# Reading a Nanobody Interface on a Thioesterase Family Protein

The target is a thioesterase family protein from Actinomycetes; the sequence shown may be one domain of it. Thioesterases typically cleave thioester bonds.

Target sequence: MGRWRLGLFTAEHHLAYYSELREGDSFSVHARVLDRSDKAVHMMTFLLDRERDRLSNTLEILLVHVDLEQRRATPLPRDIATALDGFLAMSAALGWDAPTCGAMRIRR

The binder is a nanobody of 117 residues, and this starting design is the first template.

Starting binder sequence: EVQLVESGGGLVQPGGSLRLSCAASGGTSSIYIMGWFRQAPGKEREFVAAIVWRTGSAAYADSVKGRFTISADNSKNTAYLQMNSLKPEDTAVYYCAKYRGPRYRDWGQGTLVTVSS

Structure prediction before any mutation:
Amino acid sequence: MGRWRLGLFTAEHHLAYYSELREGDSFSVHARVLDRSDKAVHMMTFLLDRERDRLSNTLEILLVHVDLEQRRATPLPRDIATALDGFLAMSAALGWDAPTCGAMRIRR
Amino acid sequence: EVQLVESGGGLVQPGGSLRLSCAASGGTSSIYIMGWFRQAPGKEREFVAAIVWRTGSAAYADSVKGRFTISADNSKNTAYLQMNSLKPEDTAVYYCAKYRGPRYRDWGQGTLVTVSS
């Protein structure tokens, strides 16, 4: 019997604001997986203002999969990696570049 | 650094077929996702299809679904685009590109496809 020994650890994030979203406004959240390695994921979320049909903000994130007991990066489980590859293919099919900050990337 | 070379373009009648090839050399062990794009005169480059190198999972632009098939042969470091039921609107220079997140970064020189009666 064991407890959860794995975690996702935010290594970097960058939040960019484009327009105000007020309390009570309708919004939607969309995500793109931009890249992954065996141990890390680079992604971006988009907060869309449904009231004004415009982008409110983006959150760019670099996540690292970590063994919490050993306190080191560890490979993503195979089923998670496979799902991420599916999302990455969908993201790559959009054909437009995500508005990344330029300073965040997966090292290989 | 990967080098990409497209081939297989040419002149074909509407309803015809062509198979494009994209041969990769250099840093091919880093290939993860390969894509095909196209650019008609006076238009912006547009996405056509992409394939995840390891799994063969593919995605397509709506305009080509059911007509085009992307595939990869890992032993030859080559991606293919089988284009069936070609239409005059498919006339463009076709480019292959290697995805190096978060974008497509390595591009071939292109191969011209002309669909004309």

Numbering is sequential along each chain, not an antibody scheme.

The target site combines a helix, Asp85 to Ala93, with strand residues around Arg32 to Arg36 and loops between Gly95 and Arg108. Small nonpolar residues such as Ala89 and Ala92 lie close to charged ones such as Arg36 and Asp85. The binder meets it mainly through its three variable loops, CDR1, CDR2 and CDR3.

All structures and binding outcomes here come from a structure prediction model, not from laboratory measurement.

## 1. Tyr32His/Arg103Ile

Problem: Is Tyr32His in CDR1, made together with Arg103Ile in CDR3, expected to increase the affinity of the binder for the target?

Solution: No; a decrease is expected, and the template stays as it is. In the template, binder Tyr32 hydrogen-bonds to target Arg36 and Asp85 and rests on Leu88. Binder Arg103 forms a salt bridge with target Asp97 and a hydrogen bond to Thr100. The model settles on no reliable placement for the variant, so its new contacts cannot be read. One likely factor is that isoleucine has no charge to offer Asp97.

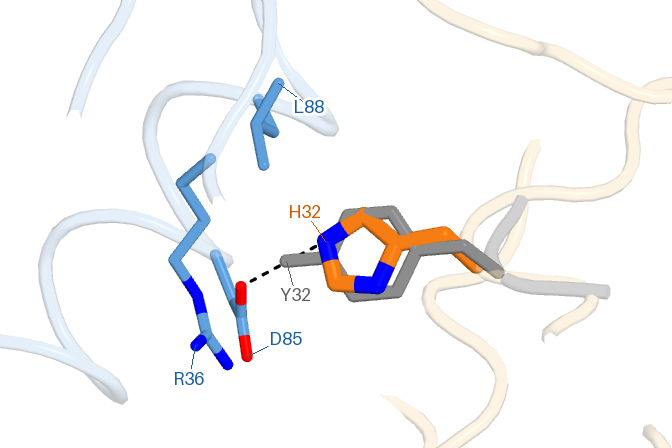
Tyr32His, with the old side chain in gray, the new one in orange and target residues Arg36, Asp85 and Leu88 in blue. The close-ups each come from a single predicted structure, whose polar contacts are dashed; the discussion ignores those that don't recur across predictions.

## 2. Arg54Lys/Thr55Ser

Problem: If the Arg54Lys/Thr55Ser variant, with both edits in CDR2, were made, would it lose grip on the target?

Solution: No, its grip is predicted to tighten, and both edits enter the template. Arg54 had a salt bridge with target Asp85 but also sat near the like-charged Arg36; Lys54 makes no lasting contact. Thr55 hardly met Asp85, whereas Ser55 hydrogen-bonds to it and lies against it. Binder Ala59 also gains contact with target Ala89, while Tyr32 loses packing on Asp85 and Tyr99 on Leu88. A small polar serine plausibly suits the acidic Asp85, though the two edits are not separated.

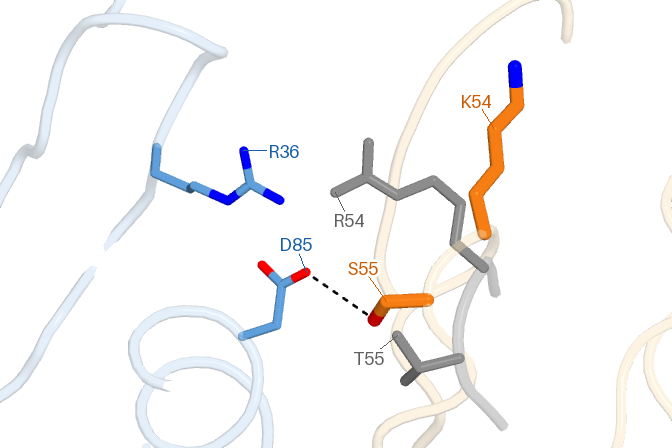
Thr55Ser and Arg54Lys beside target residues Arg36 and Asp85.

## 3. Tyr99Phe/Pro102Gly

Problem: How does Tyr99Phe/Pro102Gly, a pair of edits in CDR3, look for binding?

Solution: Promising: binding is predicted to improve, and both edits are carried forward. Tyr99 gives up a hydrogen bond to the backbone of target Leu34, but Phe99 still packs against Ala92 and now touches Ser91. Pro102 had rested on Leu34 and Thr100; Gly102 instead makes backbone-to-backbone hydrogen bonds with Leu34 and Ala98. Nearby, binder Arg100 gains a salt bridge with target Asp35. Glycine's small size may let the loop backbone come close, but the share owed to each edit is unknown.

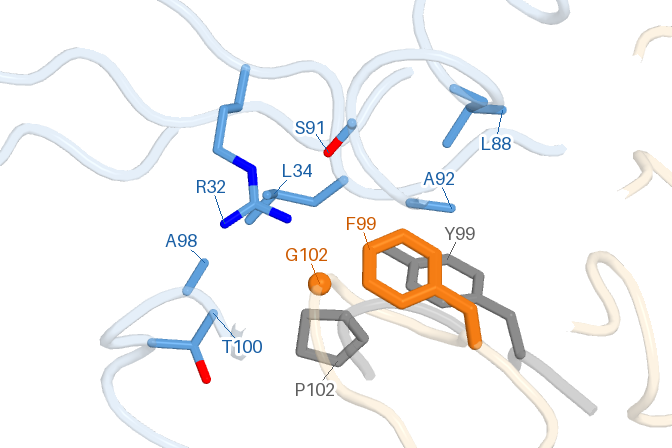
Tyr99Phe and Pro102Gly near target residues Arg32, Leu34, Leu88, Ser91, Ala92, Ala98 and Thr100.

## 4. Gly101Tyr/Arg103Gly

Problem: Predict the consequence of Gly101Tyr/Arg103Gly, both in CDR3, for target engagement.

Solution: Probably weaker engagement, so the template is kept. Gly101 shares a backbone hydrogen bond with target Leu34; Tyr101 loses it and leans on target Arg105 instead. Arg103 holds Asp97 by a salt bridge and hydrogen-bonds to Thr100 and the backbone of Ala98, and Gly103 keeps only a slight touch on Asp97. The likeliest reason is that glycine has no side chain with which to answer Asp97's charge.

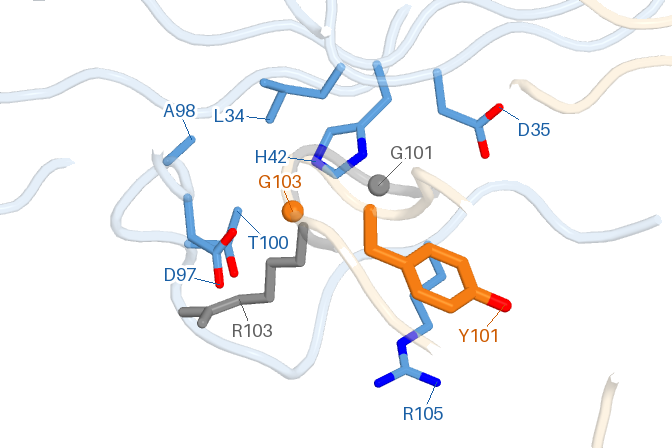
Gly101Tyr and Arg103Gly near target residues Leu34, Asp35, His42, Asp97, Ala98, Thr100 and Arg105.

## 5. Arg100Ile/Tyr104Gly

Problem: Pick the right word for the predicted binding of the Arg100Ile/Tyr104Gly variant, edited twice in CDR3: stronger or weaker?

Solution: Weaker, and by a wide margin; the template is unchanged. Arg100 pairs with target Asp35 while sitting near the like-charged Arg108, and Ile100 has little contact with either. Tyr104 packs on target Ala92 and hydrogen-bonds to its backbone. Gly104 loses both, keeping only its own backbone hydrogen bond to Asp97. The missing aromatic side chain beside Ala92 probably matters, although the edits were made together.

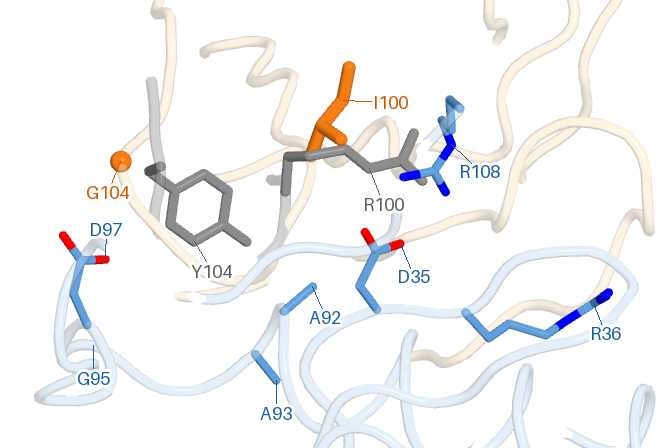
Arg100Ile and Tyr104Gly near target residues Asp35, Arg36, Ala92, Ala93, Gly95, Asp97 and Arg108.

## 6. Ser55Val/Gly102Arg

Problem: Is Ser55Val in CDR2, combined with Gly102Arg in CDR3, expected to increase the affinity of the binder for the target?

Solution: No; a large decrease is expected, and neither edit is kept. Ser55 hydrogen-bonds to target Asp85, and Gly102 forms backbone hydrogen bonds with Leu34 and Ala98. The model gives no dependable placement for this variant, so what replaces those contacts is unknown. Valine's nonpolar side chain cannot hydrogen-bond to Asp85, which may be part of the cause.

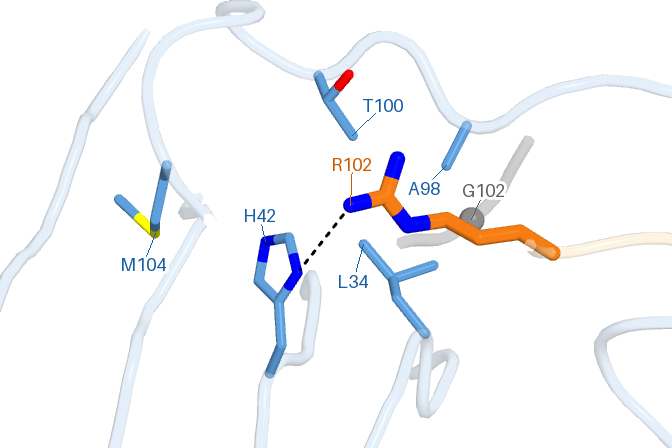
Gly102Arg near target residues Leu34, His42, Ala98, Thr100 and Met104.

## 7. Ile33Thr/Arg100Ser/Gly101Ser

Problem: If the Ile33Thr/Arg100Ser/Gly101Ser variant, with one edit in CDR1 and two in CDR3, were made, would it lose grip on the target?

Solution: No, its grip is predicted to tighten, and all three edits join the template. On paper there are losses: Thr33 has little of Ile33's packing on target Leu88, and Ser100 gives up the salt bridge with Asp35. In exchange, the backbone of Ser101 hydrogen-bonds to Asp35, binder Val52 packs on Leu88 and Ala89, and Phe99 reaches Leu88. Removing Arg100 also takes a positive charge away from target Arg108, which may help. The contacts do not show which edit matters most.

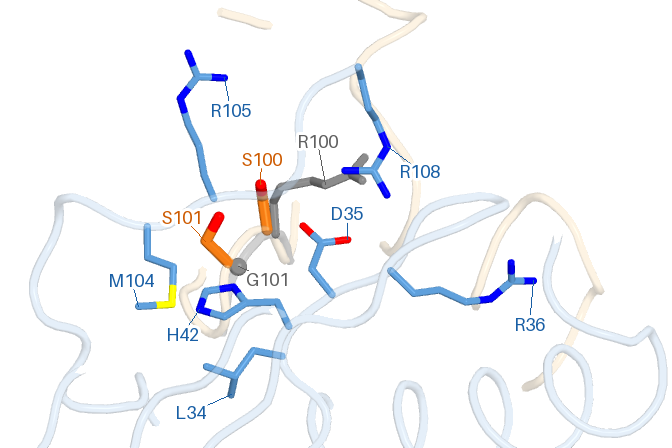
Gly101Ser and Arg100Ser near target residues Leu34, Asp35, Arg36, His42, Met104, Arg105 and Arg108.

## 8. Tyr32Phe/Thr33Phe

Problem: How does Tyr32Phe/Thr33Phe, a pair of neighboring edits in CDR1, look for binding?

Solution: Poor; binding is predicted to deteriorate badly, and the template stands. Tyr32 hydrogen-bonds to target Arg36 and Asp85 and packs on Arg36, Leu88 and Arg108. In the variant the binder sits differently: Phe32 meets target Met43 and Thr45, and Phe33 meets Val33, Met43 and Phe87. Two nonpolar aromatic rings may favor this greasier surface over the original site.

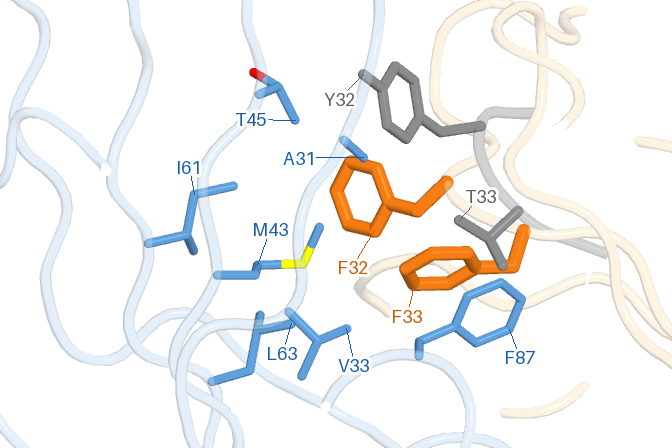
Tyr32Phe and Thr33Phe, with the old binder laid onto the new pose, near target residues Ala31, Val33, Met43, Thr45, Ile61, Leu63 and Phe87.

## 9. Ser29Asn/Ala58Tyr/Ser101Leu

Problem: Predict the consequence of Ser29Asn/Ala58Tyr/Ser101Leu, with one edit in each variable loop, for target engagement.

Solution: Probably weaker engagement; none of the edits is kept. Positions 29 and 58 have only marginal contact before and after. The visible change is at 101: the backbone hydrogen bond to target Asp35 disappears and Leu101 lies on Arg105. Gly102 also loses its backbone bond with Leu34. Nonpolar leucine is probably a poor match for charged Arg105, but the other two edits cannot be ruled out.

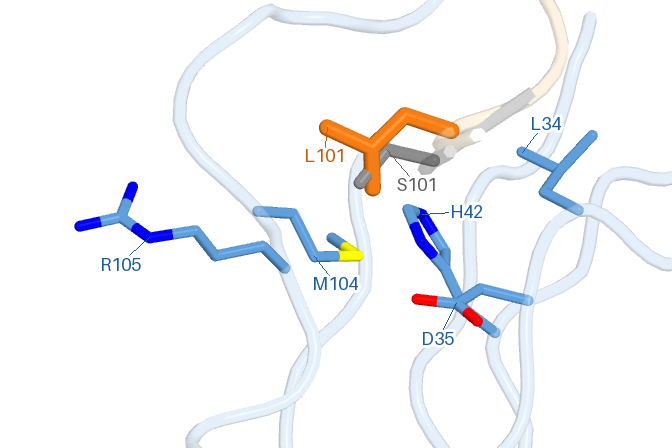
Ser101Leu near target residues Leu34, Asp35, His42, Met104 and Arg105.

## 10. Phe99Tyr/Gly102Val

Problem: Pick the right word for the predicted binding of the Phe99Tyr/Gly102Val variant, edited twice in CDR3: stronger or weaker?

Solution: Weaker, by a large margin, and the template holds. Tyr99 regains a hydrogen bond to the backbone of target Leu34 but loses Phe99's packing on Leu88. Val102 packs on Leu34 and Thr100 in place of Gly102's backbone bonds with Leu34 and Ala98. Binder Tyr32 also loses its hydrogen bonds to Arg36 and Asp85. Valine's bulk may keep the loop backbone away from the target.

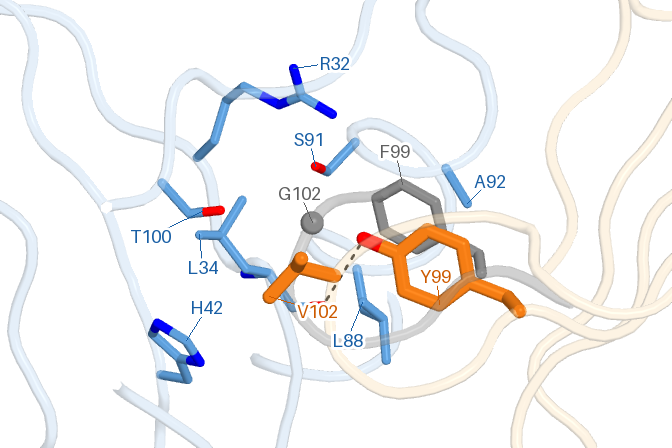
Phe99Tyr and Gly102Val near target residues Arg32, Leu34, His42, Leu88, Ser91, Ala92 and Thr100.

## 11. Lys54Ser/Phe99Arg/Gly102Ser

Problem: Is Lys54Ser in CDR2, combined with Phe99Arg/Gly102Ser in CDR3, expected to increase the affinity of the binder for the target?

Solution: No; a decrease is expected, and the template remains. Ser54 does gain hydrogen bonds to target Arg36 and Asp85, but Tyr32 loses its own to the same pair. Arg99 keeps packing on Ala92 but not Leu88, and Ser102 rests on Leu34 without Gly102's backbone bonds. Arg99 also brings a positive charge near target Arg32, a likely source of repulsion.

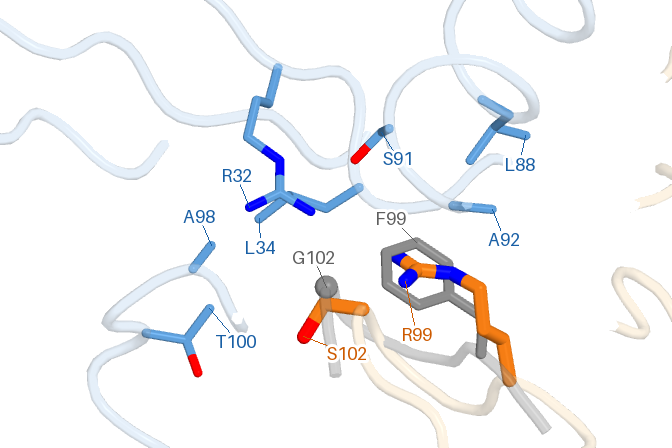
Phe99Arg and Gly102Ser near target residues Arg32, Leu34, Leu88, Ser91, Ala92, Ala98 and Thr100.

## 12. Phe99Arg/Ser101Tyr

Problem: If the Phe99Arg/Ser101Tyr variant, with both edits in CDR3, were made, would it lose grip on the target?

Solution: Yes, its grip is predicted to loosen greatly, so the template is retained. Arg99 hydrogen-bonds to target Ser91 and still touches Ala92, yet it loses Leu88 and again sits near Arg32. Tyr101 packs on Arg105 where Ser101's backbone had bonded to Asp35. Tyr32 once more loses Arg36 and its hydrogen bond to Asp85. A charged side chain is probably a poor substitute for phenylalanine against Leu88.

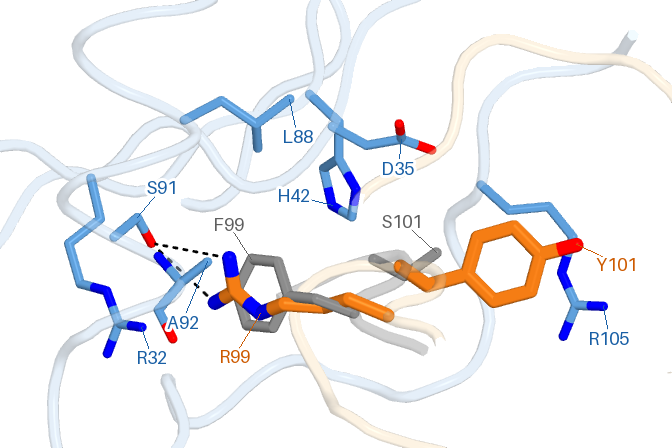
Phe99Arg and Ser101Tyr near target residues Arg32, Asp35, His42, Leu88, Ser91, Ala92 and Arg105.

## 13. Tyr32Phe/Ala50Ile

Problem: How does Tyr32Phe in CDR1, paired with Ala50Ile in CDR2, look for binding?

Solution: Poor; binding is predicted to deteriorate, and neither edit is adopted. Ile50 packs on target Ala89 and Ala92, which Ala50 only grazes, but framework residue Phe47 loses Ala92. Phe32 holds no stable contact, where Tyr32 had bonded to Arg36 and Asp85. Phenylalanine lacks the hydroxyl group needed for such hydrogen bonds, a plausible reason for the loss.

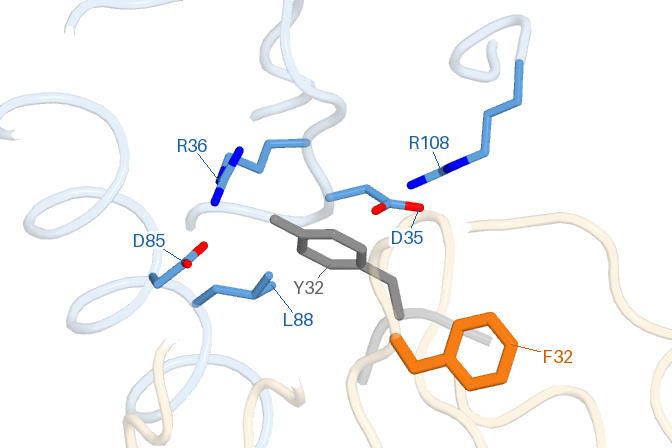
Tyr32Phe near target residues Asp35, Arg36, Asp85, Leu88 and Arg108.

## 14. Gly102Tyr/Tyr104Gln

Problem: Predict the consequence of Gly102Tyr/Tyr104Gln, both in CDR3, for target engagement.

Solution: Probably much weaker engagement; the template stays. At risk are Gly102's backbone bonds with target Leu34 and Ala98, and Tyr104's packing and hydrogen bond at Ala92. The variant's placement is too uncertain to say what becomes of them. Glutamine lacks tyrosine's aromatic ring, which may weaken packing on Ala92.

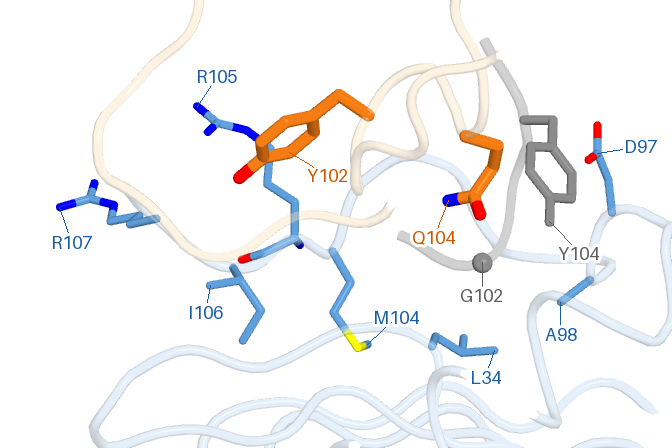
Gly102Tyr and Tyr104Gln, with the variant laid onto the earlier design's pose, near target residues Leu34, Asp97, Ala98, Met104, Arg105, Ile106 and Arg107.

## 15. Ser101Arg/Gly102Ser

Problem: Pick the right word for the predicted binding of the Ser101Arg/Gly102Ser variant, edited at adjacent CDR3 positions: stronger or weaker?

Solution: Weaker, and far so; the template is untouched. Arg101 lies on target Arg105 and loses the backbone hydrogen bond to Asp35. Ser102 keeps the backbone bond with Leu34 but not the one with Ala98, and Tyr32 loses its hydrogen bonds. Two positive charges side by side, Arg101 and target Arg105, probably repel.

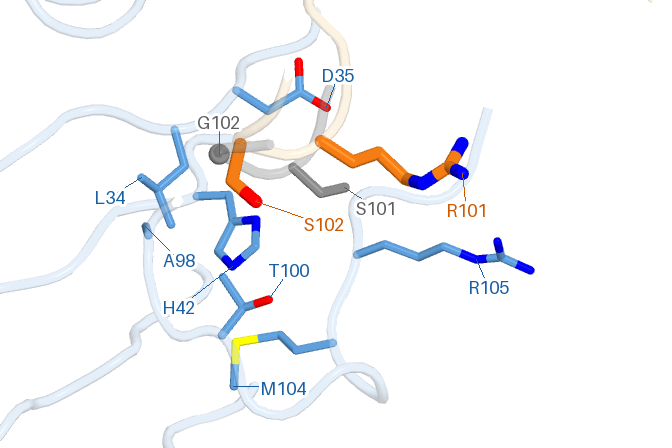
Gly102Ser and Ser101Arg near target residues Leu34, Asp35, His42, Ala98, Thr100, Met104 and Arg105.

## 16. Ser101Tyr/Gly102Val

Problem: Is Ser101Tyr/Gly102Val, another adjacent pair in CDR3, expected to increase the affinity of the binder for the target?

Solution: No; a large decrease is expected, and the template is kept. Ser101 and Gly102 meet target Asp35, Leu34 and Ala98 through their backbones. The model offers no trustworthy placement for the variant, so the fate of these bonds is unclear. Both replacements are bulkier, which may crowd a tight stretch of loop.

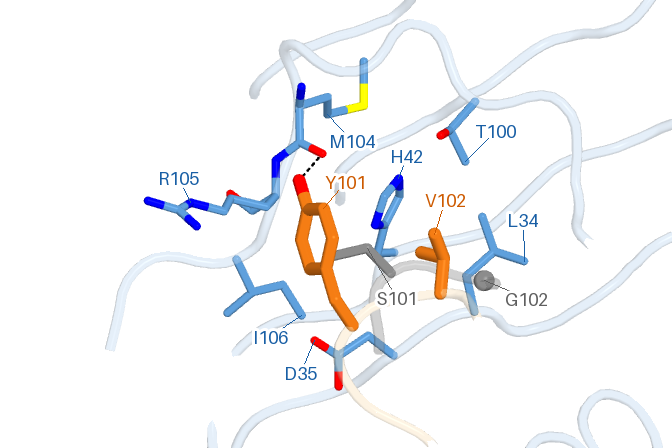
Gly102Val and Ser101Tyr near target residues Leu34, Asp35, His42, Thr100, Met104, Arg105 and Ile106.

## The best design

The overall best is the template formed in variant 7, predicted to bind far better than the starting design. It carries Ile33Thr, Arg54Lys, Thr55Ser, Tyr99Phe, Arg100Ser, Gly101Ser and Pro102Gly.

Final binder sequence: EVQLVESGGGLVQPGGSLRLSCAASGGTSSIYTMGWFRQAPGKEREFVAAIVWKSGSAAYADSVKGRFTISADNSKNTAYLQMNSLKPEDTAVYYCAKFSSGRYRDWGQGTLVTVSS

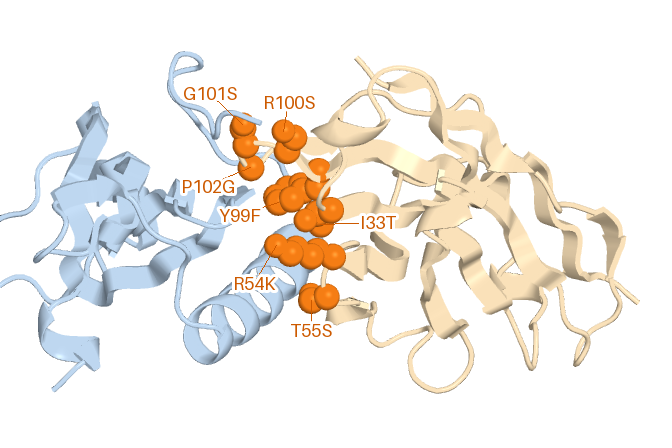
The whole final complex, with the target in pale blue, the binder in pale orange and the side chains that differ from the start as orange spheres.

## What this target wants from a binder

Every variant combines edits, so these lessons are what the predictions favor, not proof about single residues.

At position 32, they favor tyrosine, which can both pack and hydrogen-bond at target Arg36 and Asp85; histidine and phenylalanine each appear only in weaker variants. Position 55 favors a small polar serine facing Asp85. Position 99 favors phenylalanine against Leu88 and Ala92, with arginine a doubtful choice near Arg32.

Positions 101 and 102 favor small residues, serine and glycine, whose backbones meet Asp35, Leu34 and Ala98. Larger side chains at 101, and every replacement tried for Gly102, come with weaker predicted binding. Arginine at 103 suits acidic Asp97, and tyrosine at 104 suits Ala92.

Avoid adding positive charge near target Arg32 or Arg105, bulk at 101 and 102, and extra phenylalanines in CDR1, which coincide with a shifted pose. Contacts gained elsewhere, as with Lys54Ser or Ala50Ile, do not make up for losing these in the predictions.